Side-chain replacements in a minibinder against a Massilia plasmid stabilization protein

The site on this plasmid stabilization protein from Massilia poses a mixed chemical problem: a binder must cover aliphatic and aromatic side chains spread over strands, loops and helices while accommodating the arginines among them. The starting design is a 63-residue minibinder that meets this surface with two helices. All structures and effects on binding described here are computed predictions, not measurements.

Target sequence: MPRFVVRPRARIDIDGIWDYIAQDSVPQADAFVDRMTAKFKRPKFRLLAYQPVLGRLRDDLMPNLRSFPCERYIIFCRSITDGIEIIRLANYQRLL

Starting binder sequence: SIAEEIRRERRRLLRRLERHLAAMRAARRAGEPSEEEENRFHGELAAISFRLLQVADELRALQ

Folding the sequences together gives this model.
Amino acid sequence: MPRFVVRPRARIDIDGIWDYIAQDSVPQADAFVDRMTAKFKRPKFRLLAYQPVLGRLRDDLMPNLRSFPCERYIIFCRSITDGIEIIRLANYQRLL
Amino acid sequence: SIAEEIRRERRRLLRRLERHLAAMRAARRAGEPSEEEENRFHGELAAISFRLLQVADELRALQ
């Protein structure tokens, strides 16, 4: 069965977004985490992580890095032996 | 200094992100982008976003 692994740094990314949303609404912050977790669990998403996207941003960046846009977020991941590893999660509109 | 160099790169990346988002909005107002255009937009957005996350971590580590 395909699986997903969330790196500790990606967990920190998710917690930071939770904190931000929770300033206005804890139920909405909880719903965000539920949506992301549900997305990671979908077999279709795990298969899409194997599709070519940006595989290399720079030589000193992570090889085989893949990205998948989701709502206002970008999920950074890479394939592992029997699933995917979630590397980072970005809210690109907050990066400004 | 190292911190100043990282902050300069961050400013350059933020300007690049802003220009890229403006270009994406303009292309979508002009019509429906092709699959190739959407892939290119997402690829560039991912590259900028990933580097900005790294730069934020580097600056945090210097505090």

Each variant introduces replacements into the current lead, initially the starting binder, and is compared with it. Replacements are carried forward only where stated.

1. L21I alters a helix 1 leucine that rests against target Tyr92. For this variant, predicted binding to the target persists essentially unchanged. Ile21 keeps the tyrosine contact, and binder Arg51 now meets target Leu61. Either isomer appears to supply enough nonpolar surface for the ring.

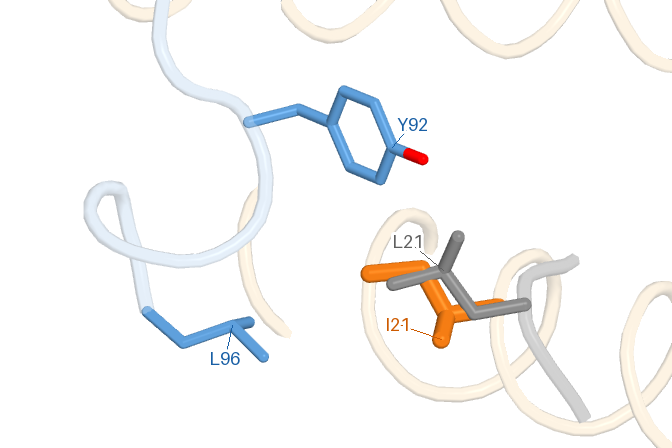
L21I is shown with the old side chain in gray, the new one in orange, and target Tyr92 and Leu96 in blue. Dashes in these pictures mark polar contacts in a single prediction; a bond that most other predictions lack is treated as absent in the text.

2. L14K puts a charged residue in place of a helix 1 leucine that contacts target Leu96. The replacement is predicted to render the binder more potent, and it is carried forward. Lys14 still lies against Leu96, while binder Ser49 and Leu53 gain contacts with target Phe76. Lysine's methylene groups plausibly preserve the packing, and its amine may suit the polar end of the target chain, where Leu96 sits.

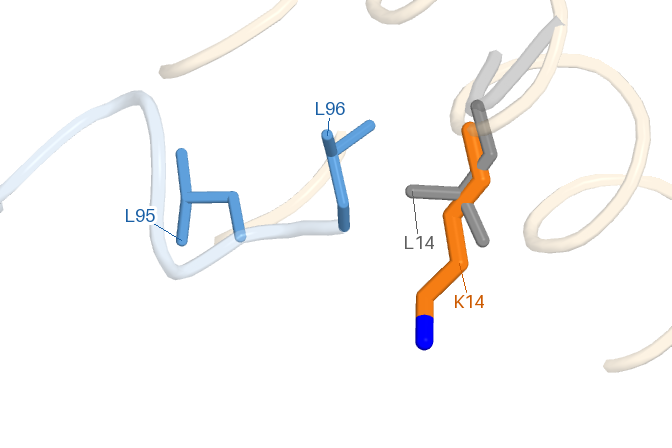
L14K is shown beside target Leu95 and Leu96.

3. S49P replaces the helix 2 serine that now touches target Phe76. The variant's modelled affinity is lower than that of the current lead. Pro49 contacts target Ile74, Tyr92 and Leu95 instead. Proline lacks the amide hydrogen needed for helical hydrogen bonding, so distortion of the helix may outweigh the new packing.

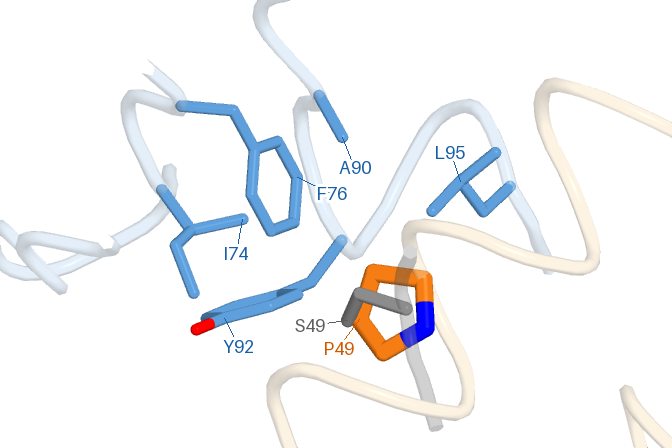
S49P is shown among target Ile74, Phe76, Ala90, Tyr92 and Leu95.

4. R7H changes a helix 1 arginine that has no stable contact with the target. Binding is expected to remain much as it was. His7 is also unengaged, which probably explains why the lost charge matters little.

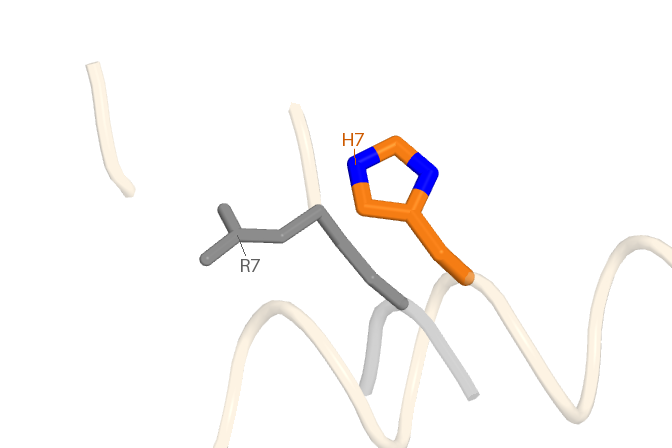
R7H is shown with no target residue near enough to draw.

5. R8A shortens the next arginine in helix 1, likewise without a lasting partner on the target. In the prediction, this renders the binder neither more nor less potent. Ala8 makes no persistent contact, and alanine presumably maintains the helix.

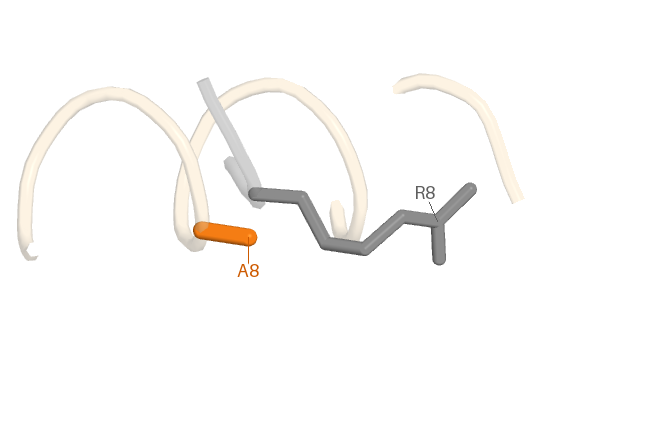
R8A is shown without target residues, none being close.

6. D57E lengthens a helix 2 aspartate that forms salt bridges with target Arg9 and Arg88. The computed affinity is about the same as that of the current lead. Glu57 pairs with Arg9 alone, suggesting that either acid can serve and that the second bridge is not essential.

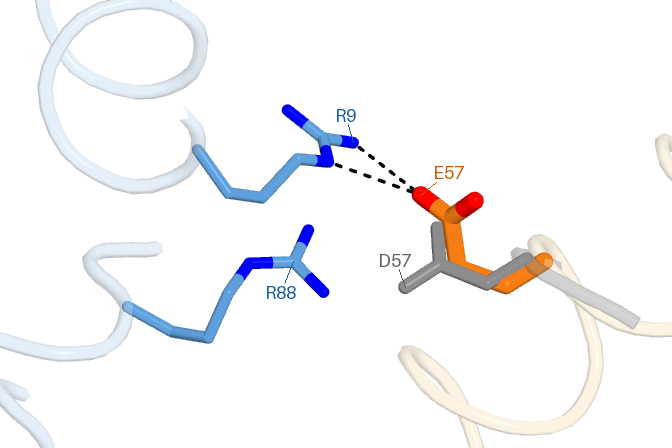
D57E is shown with target Arg9 and Arg88.

7. R60E reverses the charge of a helix 2 arginine lying close to the similarly charged target Arg9. For this variant, predicted binding holds steady. The potential repulsion disappears, but Glu60 finds no regular partner. Solvent may already screen the two arginines, leaving little to gain.

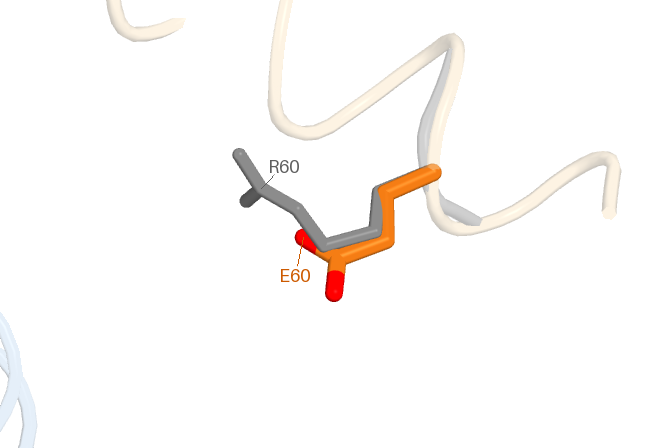
R60E is shown with the old binder superimposed on the new pose and no target residue within drawing range.

8. E18R reverses the charge of a helix 1 glutamate that leans on target Leu96. The replacement leaves the binder's expected potency about level. Arg18 touches the same leucine, so the contact probably relies on the aliphatic stem that both residues share.

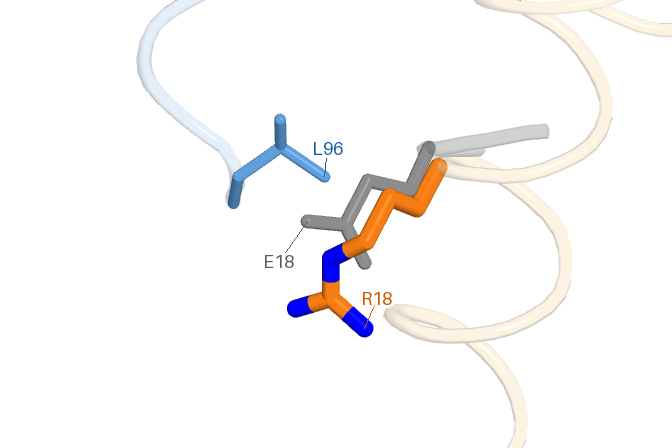
E18R is shown next to target Leu96.

9. I2E places an acid near the start of helix 1, where isoleucine makes no sustained target contact. The modelled affinity roughly matches that of the current lead. Glu2 also stays free of the target, consistent with a position outside the interface.

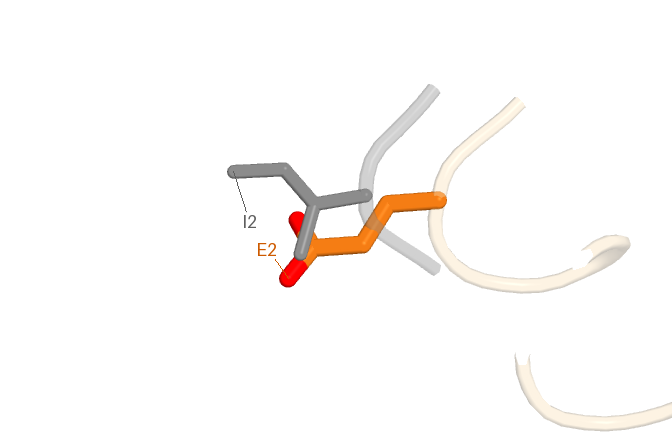
I2E is shown, with the target too distant to appear.

10. H42G and F50M together alter helix 2, where His42 contacts target Pro69 and Phe50 sits against target Leu61, Leu65 and Phe76. For this variant, predicted binding deteriorates. Gly42 only grazes target Ser67, Pro69 and Ile74, and Met50 keeps Leu61 and Phe76 but loses Leu65. Reduced packing at either position, or glycine's flexibility, could be responsible.

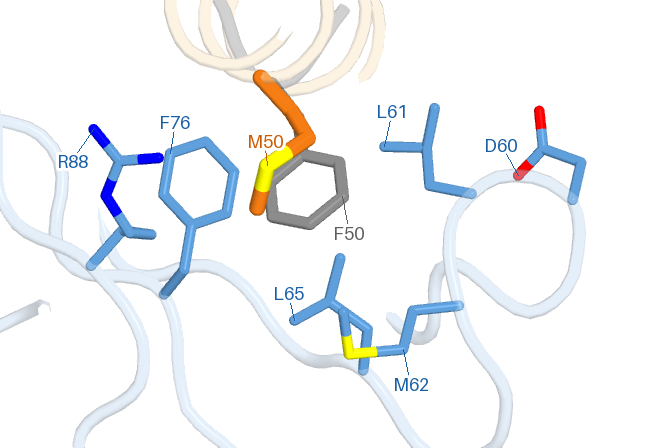
F50M is shown with target residues including Leu61, Met62, Leu65 and Phe76.

11. G43A and A46R enlarge two small helix 2 residues: Gly43 brushes target Leu54, and Ala46 contacts target Phe76. The pair is predicted to render the binder far less potent. Ala43 just reaches target Arg58, while Arg46 lies against target Ser67, Ile74 and Phe76. A bulky cation on this largely nonpolar strand surface is a plausible cause, although an effect of G43A cannot be excluded.

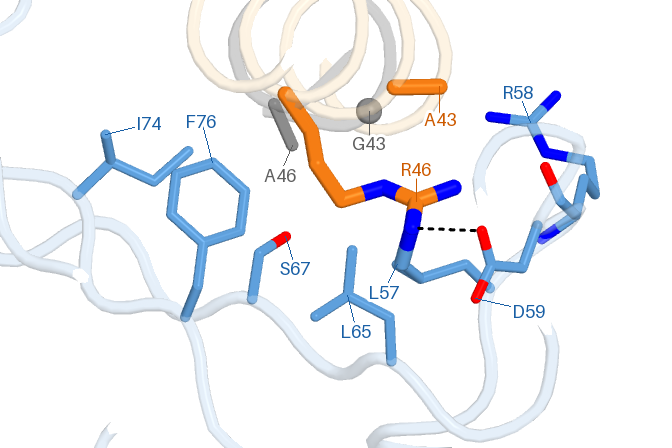
A46R and G43A are shown with target residues including Arg58, Ser67, Ile74 and Phe76.

12. L45F and A47V add bulk to helix 2, where Leu45 touches target Ile74 and Tyr92 and Ala47 has no consistent partner. The computed affinity is far lower than that of the current lead. Phe45 keeps both contacts and Val47 gains none. Binder Lys14 acquires a hydrogen bond to the backbone of target Leu96, and binder Ser49 leaves target Phe76. These contacts do not explain so large a loss; a poorly fitting ring or valine's low helix propensity might.

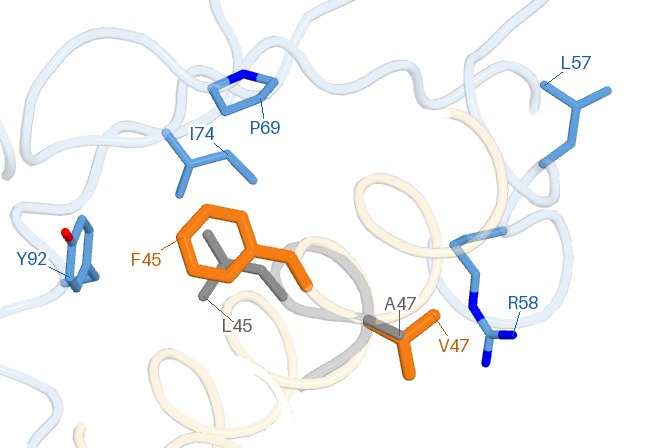
L45F and A47V are shown with target Leu57, Arg58, Pro69, Ile74 and Tyr92.

13. L45I and A46T replace helix 2 neighbors, the first contacting target Ile74 and Tyr92 and the second target Phe76. Binding is expected to weaken. Ile45 retains only Tyr92, while Thr46 trades Phe76 for target Ile74 and Ser67, hydrogen bonding to the serine. Binder Asn39 gains a hydrogen bond to target Arg56, and binder Ser49 loses Phe76. The new polar contacts apparently fail to offset the altered packing or the cost of adjacent β-branched residues in a helix.

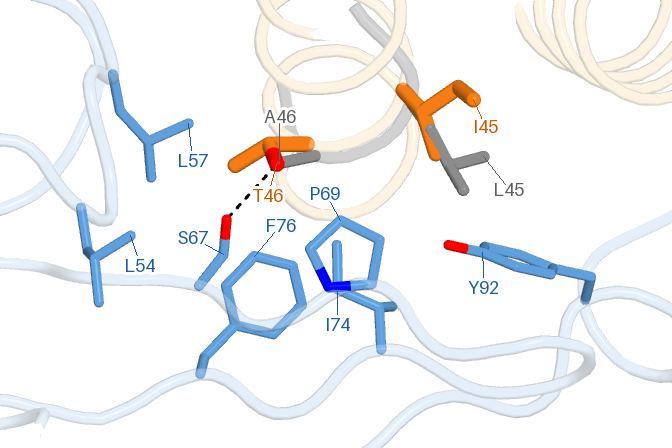
A46T and L45I are shown with target residues including Ser67, Ile74, Phe76 and Tyr92.

14. E18Y and H42I change a helix 1 glutamate touching target Leu96 and a helix 2 histidine touching target Pro69. Together they render the binder less potent in the prediction. Tyr18 scarcely reaches Leu96, Ile42 stays on Pro69, and binder Ser49 parts from target Phe76. Both variants lacking His42 fare worse, which suggests a role for its polar ring, but neither isolates that position.

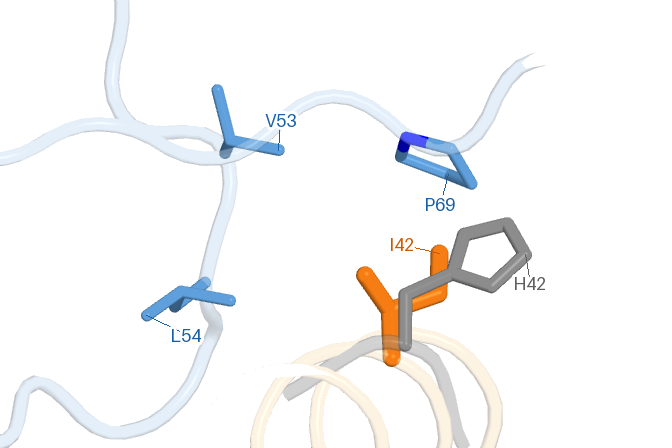
H42I is shown with target Val53, Leu54 and Pro69.

15. R60H puts a mostly neutral ring in place of the helix 2 arginine near target Arg9. The modelled affinity is comparable to that of the current lead. His60 has no stable target contact, and binder Asn39 now touches target Val53. As with R60E, removing the like charge seems to bring little.

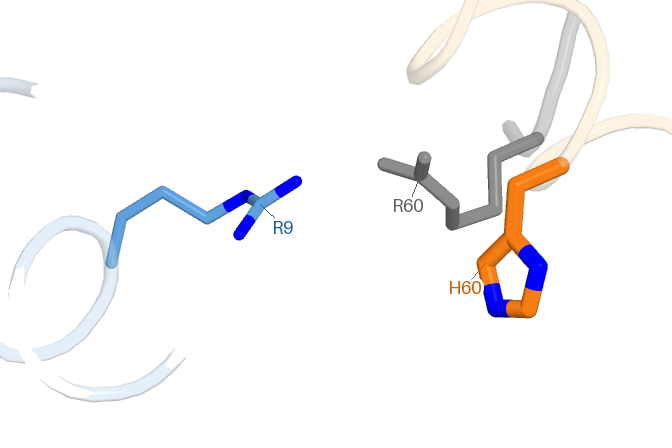
R60H is shown near target Arg9.

16. F50Y adds a hydroxyl to the helix 2 ring that sits against target Leu61, Leu65 and Phe76. For this variant, predicted binding is essentially unaltered. Tyr50 preserves all three contacts, so the ring probably does the work while the hydroxyl is merely accommodated.

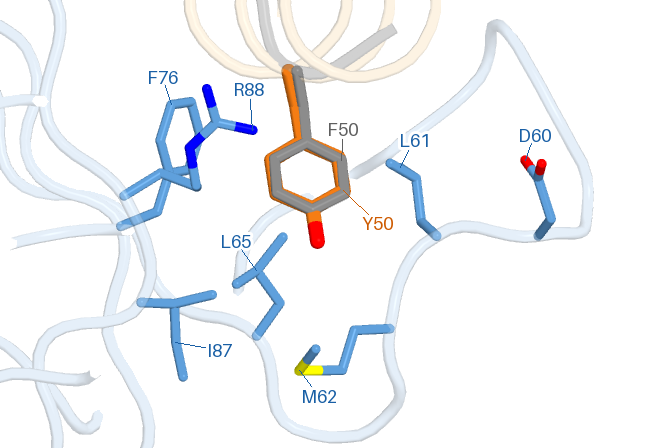
F50Y is shown among target residues including Leu61, Met62, Leu65 and Phe76.

17. L45G removes the helix 2 side chain contacting target Ile74 and Tyr92, and R60K replaces the arginine near target Arg9. The pair is predicted to make the binder neither more nor less potent. Gly45 only skims those two partners, and Lys60 has no lasting contact. Binder Leu17 and Ala46 now reach Tyr92 and Ile74, respectively, and binder Lys14 hydrogen bonds to the backbone of target Leu96, although binder Ser49 loses target Phe76. Neighboring residues may thus compensate for the missing leucine.

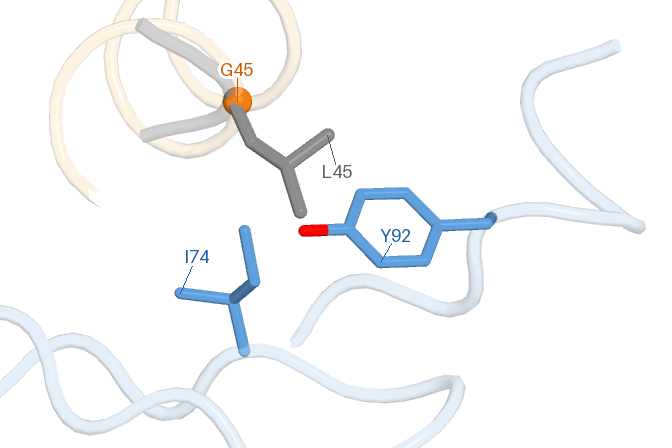
L45G is shown with target Ile74 and Tyr92.

18. A47E and D57E install two glutamates in helix 2, where Ala47 has no regular target contact and Asp57 pairs with target Arg9 and Arg88. The computed affinity is higher than that of the current lead, and both replacements are carried forward. Glu47 lies along target Arg58 and Leu61 and forms a salt bridge with Arg58, while Glu57 keeps both existing bridges. Binder His42 gains target Phe68, binder Ala46 gains target Leu57 and Ile74, and binder Ser49 loses target Phe76. Because D57E alone makes little difference, the new charge pair at Glu47 is the likelier source of the gain, though the two replacements may cooperate.

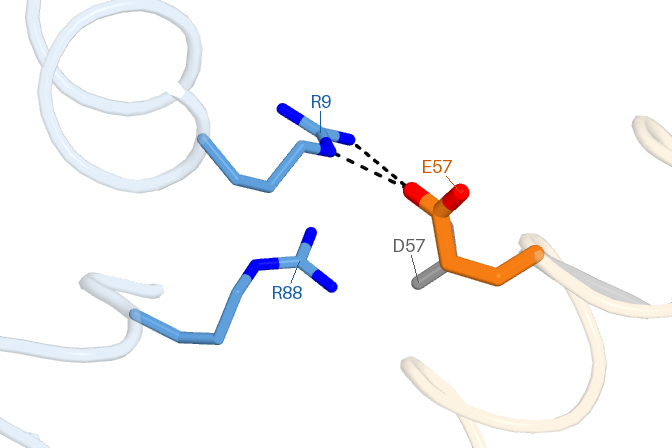
D57E is shown in this variant beside target Arg9 and Arg88.

The best design overall is variant 18, which carries L14K, A47E and D57E. It is predicted to bind far better than the starting design, and its interface is modelled with confidence.

Final binder sequence: SIAEEIRRERRRLKRRLERHLAAMRAARRAGEPSEEEENRFHGELAEISFRLLQVAEELRALQ

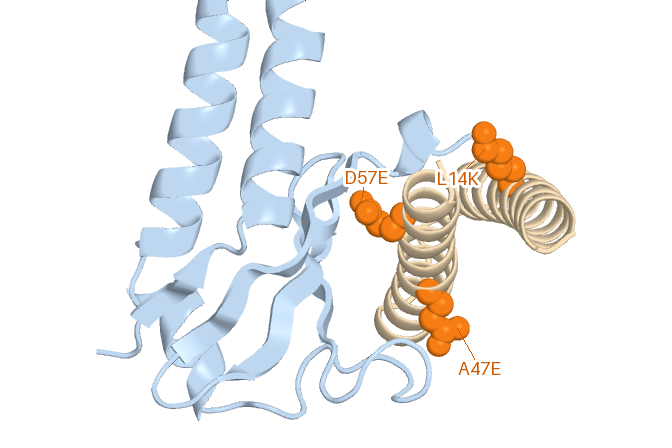
The final complex is shown with the target in pale blue, the binder in pale orange, and side chains that differ from the start as orange spheres.

Against this target, the predictions favor an unbroken helix 2 with a nonpolar center and acids facing the target's arginines. At the center, binder position 50 suits an aromatic ring, Phe or Tyr, against target Leu61, Leu65 and Phe76, supported by a small Ala46 and by the untested Leu52 and Leu53. Binder His42, which in the final model contacts target Pro69 and hydrogen bonds to target Ser67, appears worth keeping. The favored acids are Glu47 opposite target Arg58 and Asp or Glu at position 57 opposite target Arg9 and Arg88. On helix 1, lysine is preferred to leucine at position 14 beside target Leu96, and Leu or Ile at position 21 covers target Tyr92.

The predictions disfavor proline at binder position 49 and, on the evidence of paired replacements only, enlarging Ala46, replacing His42, or combining Phe45 with Val47. They are largely indifferent to the replacements tried at binder positions 2, 7, 8 and 60.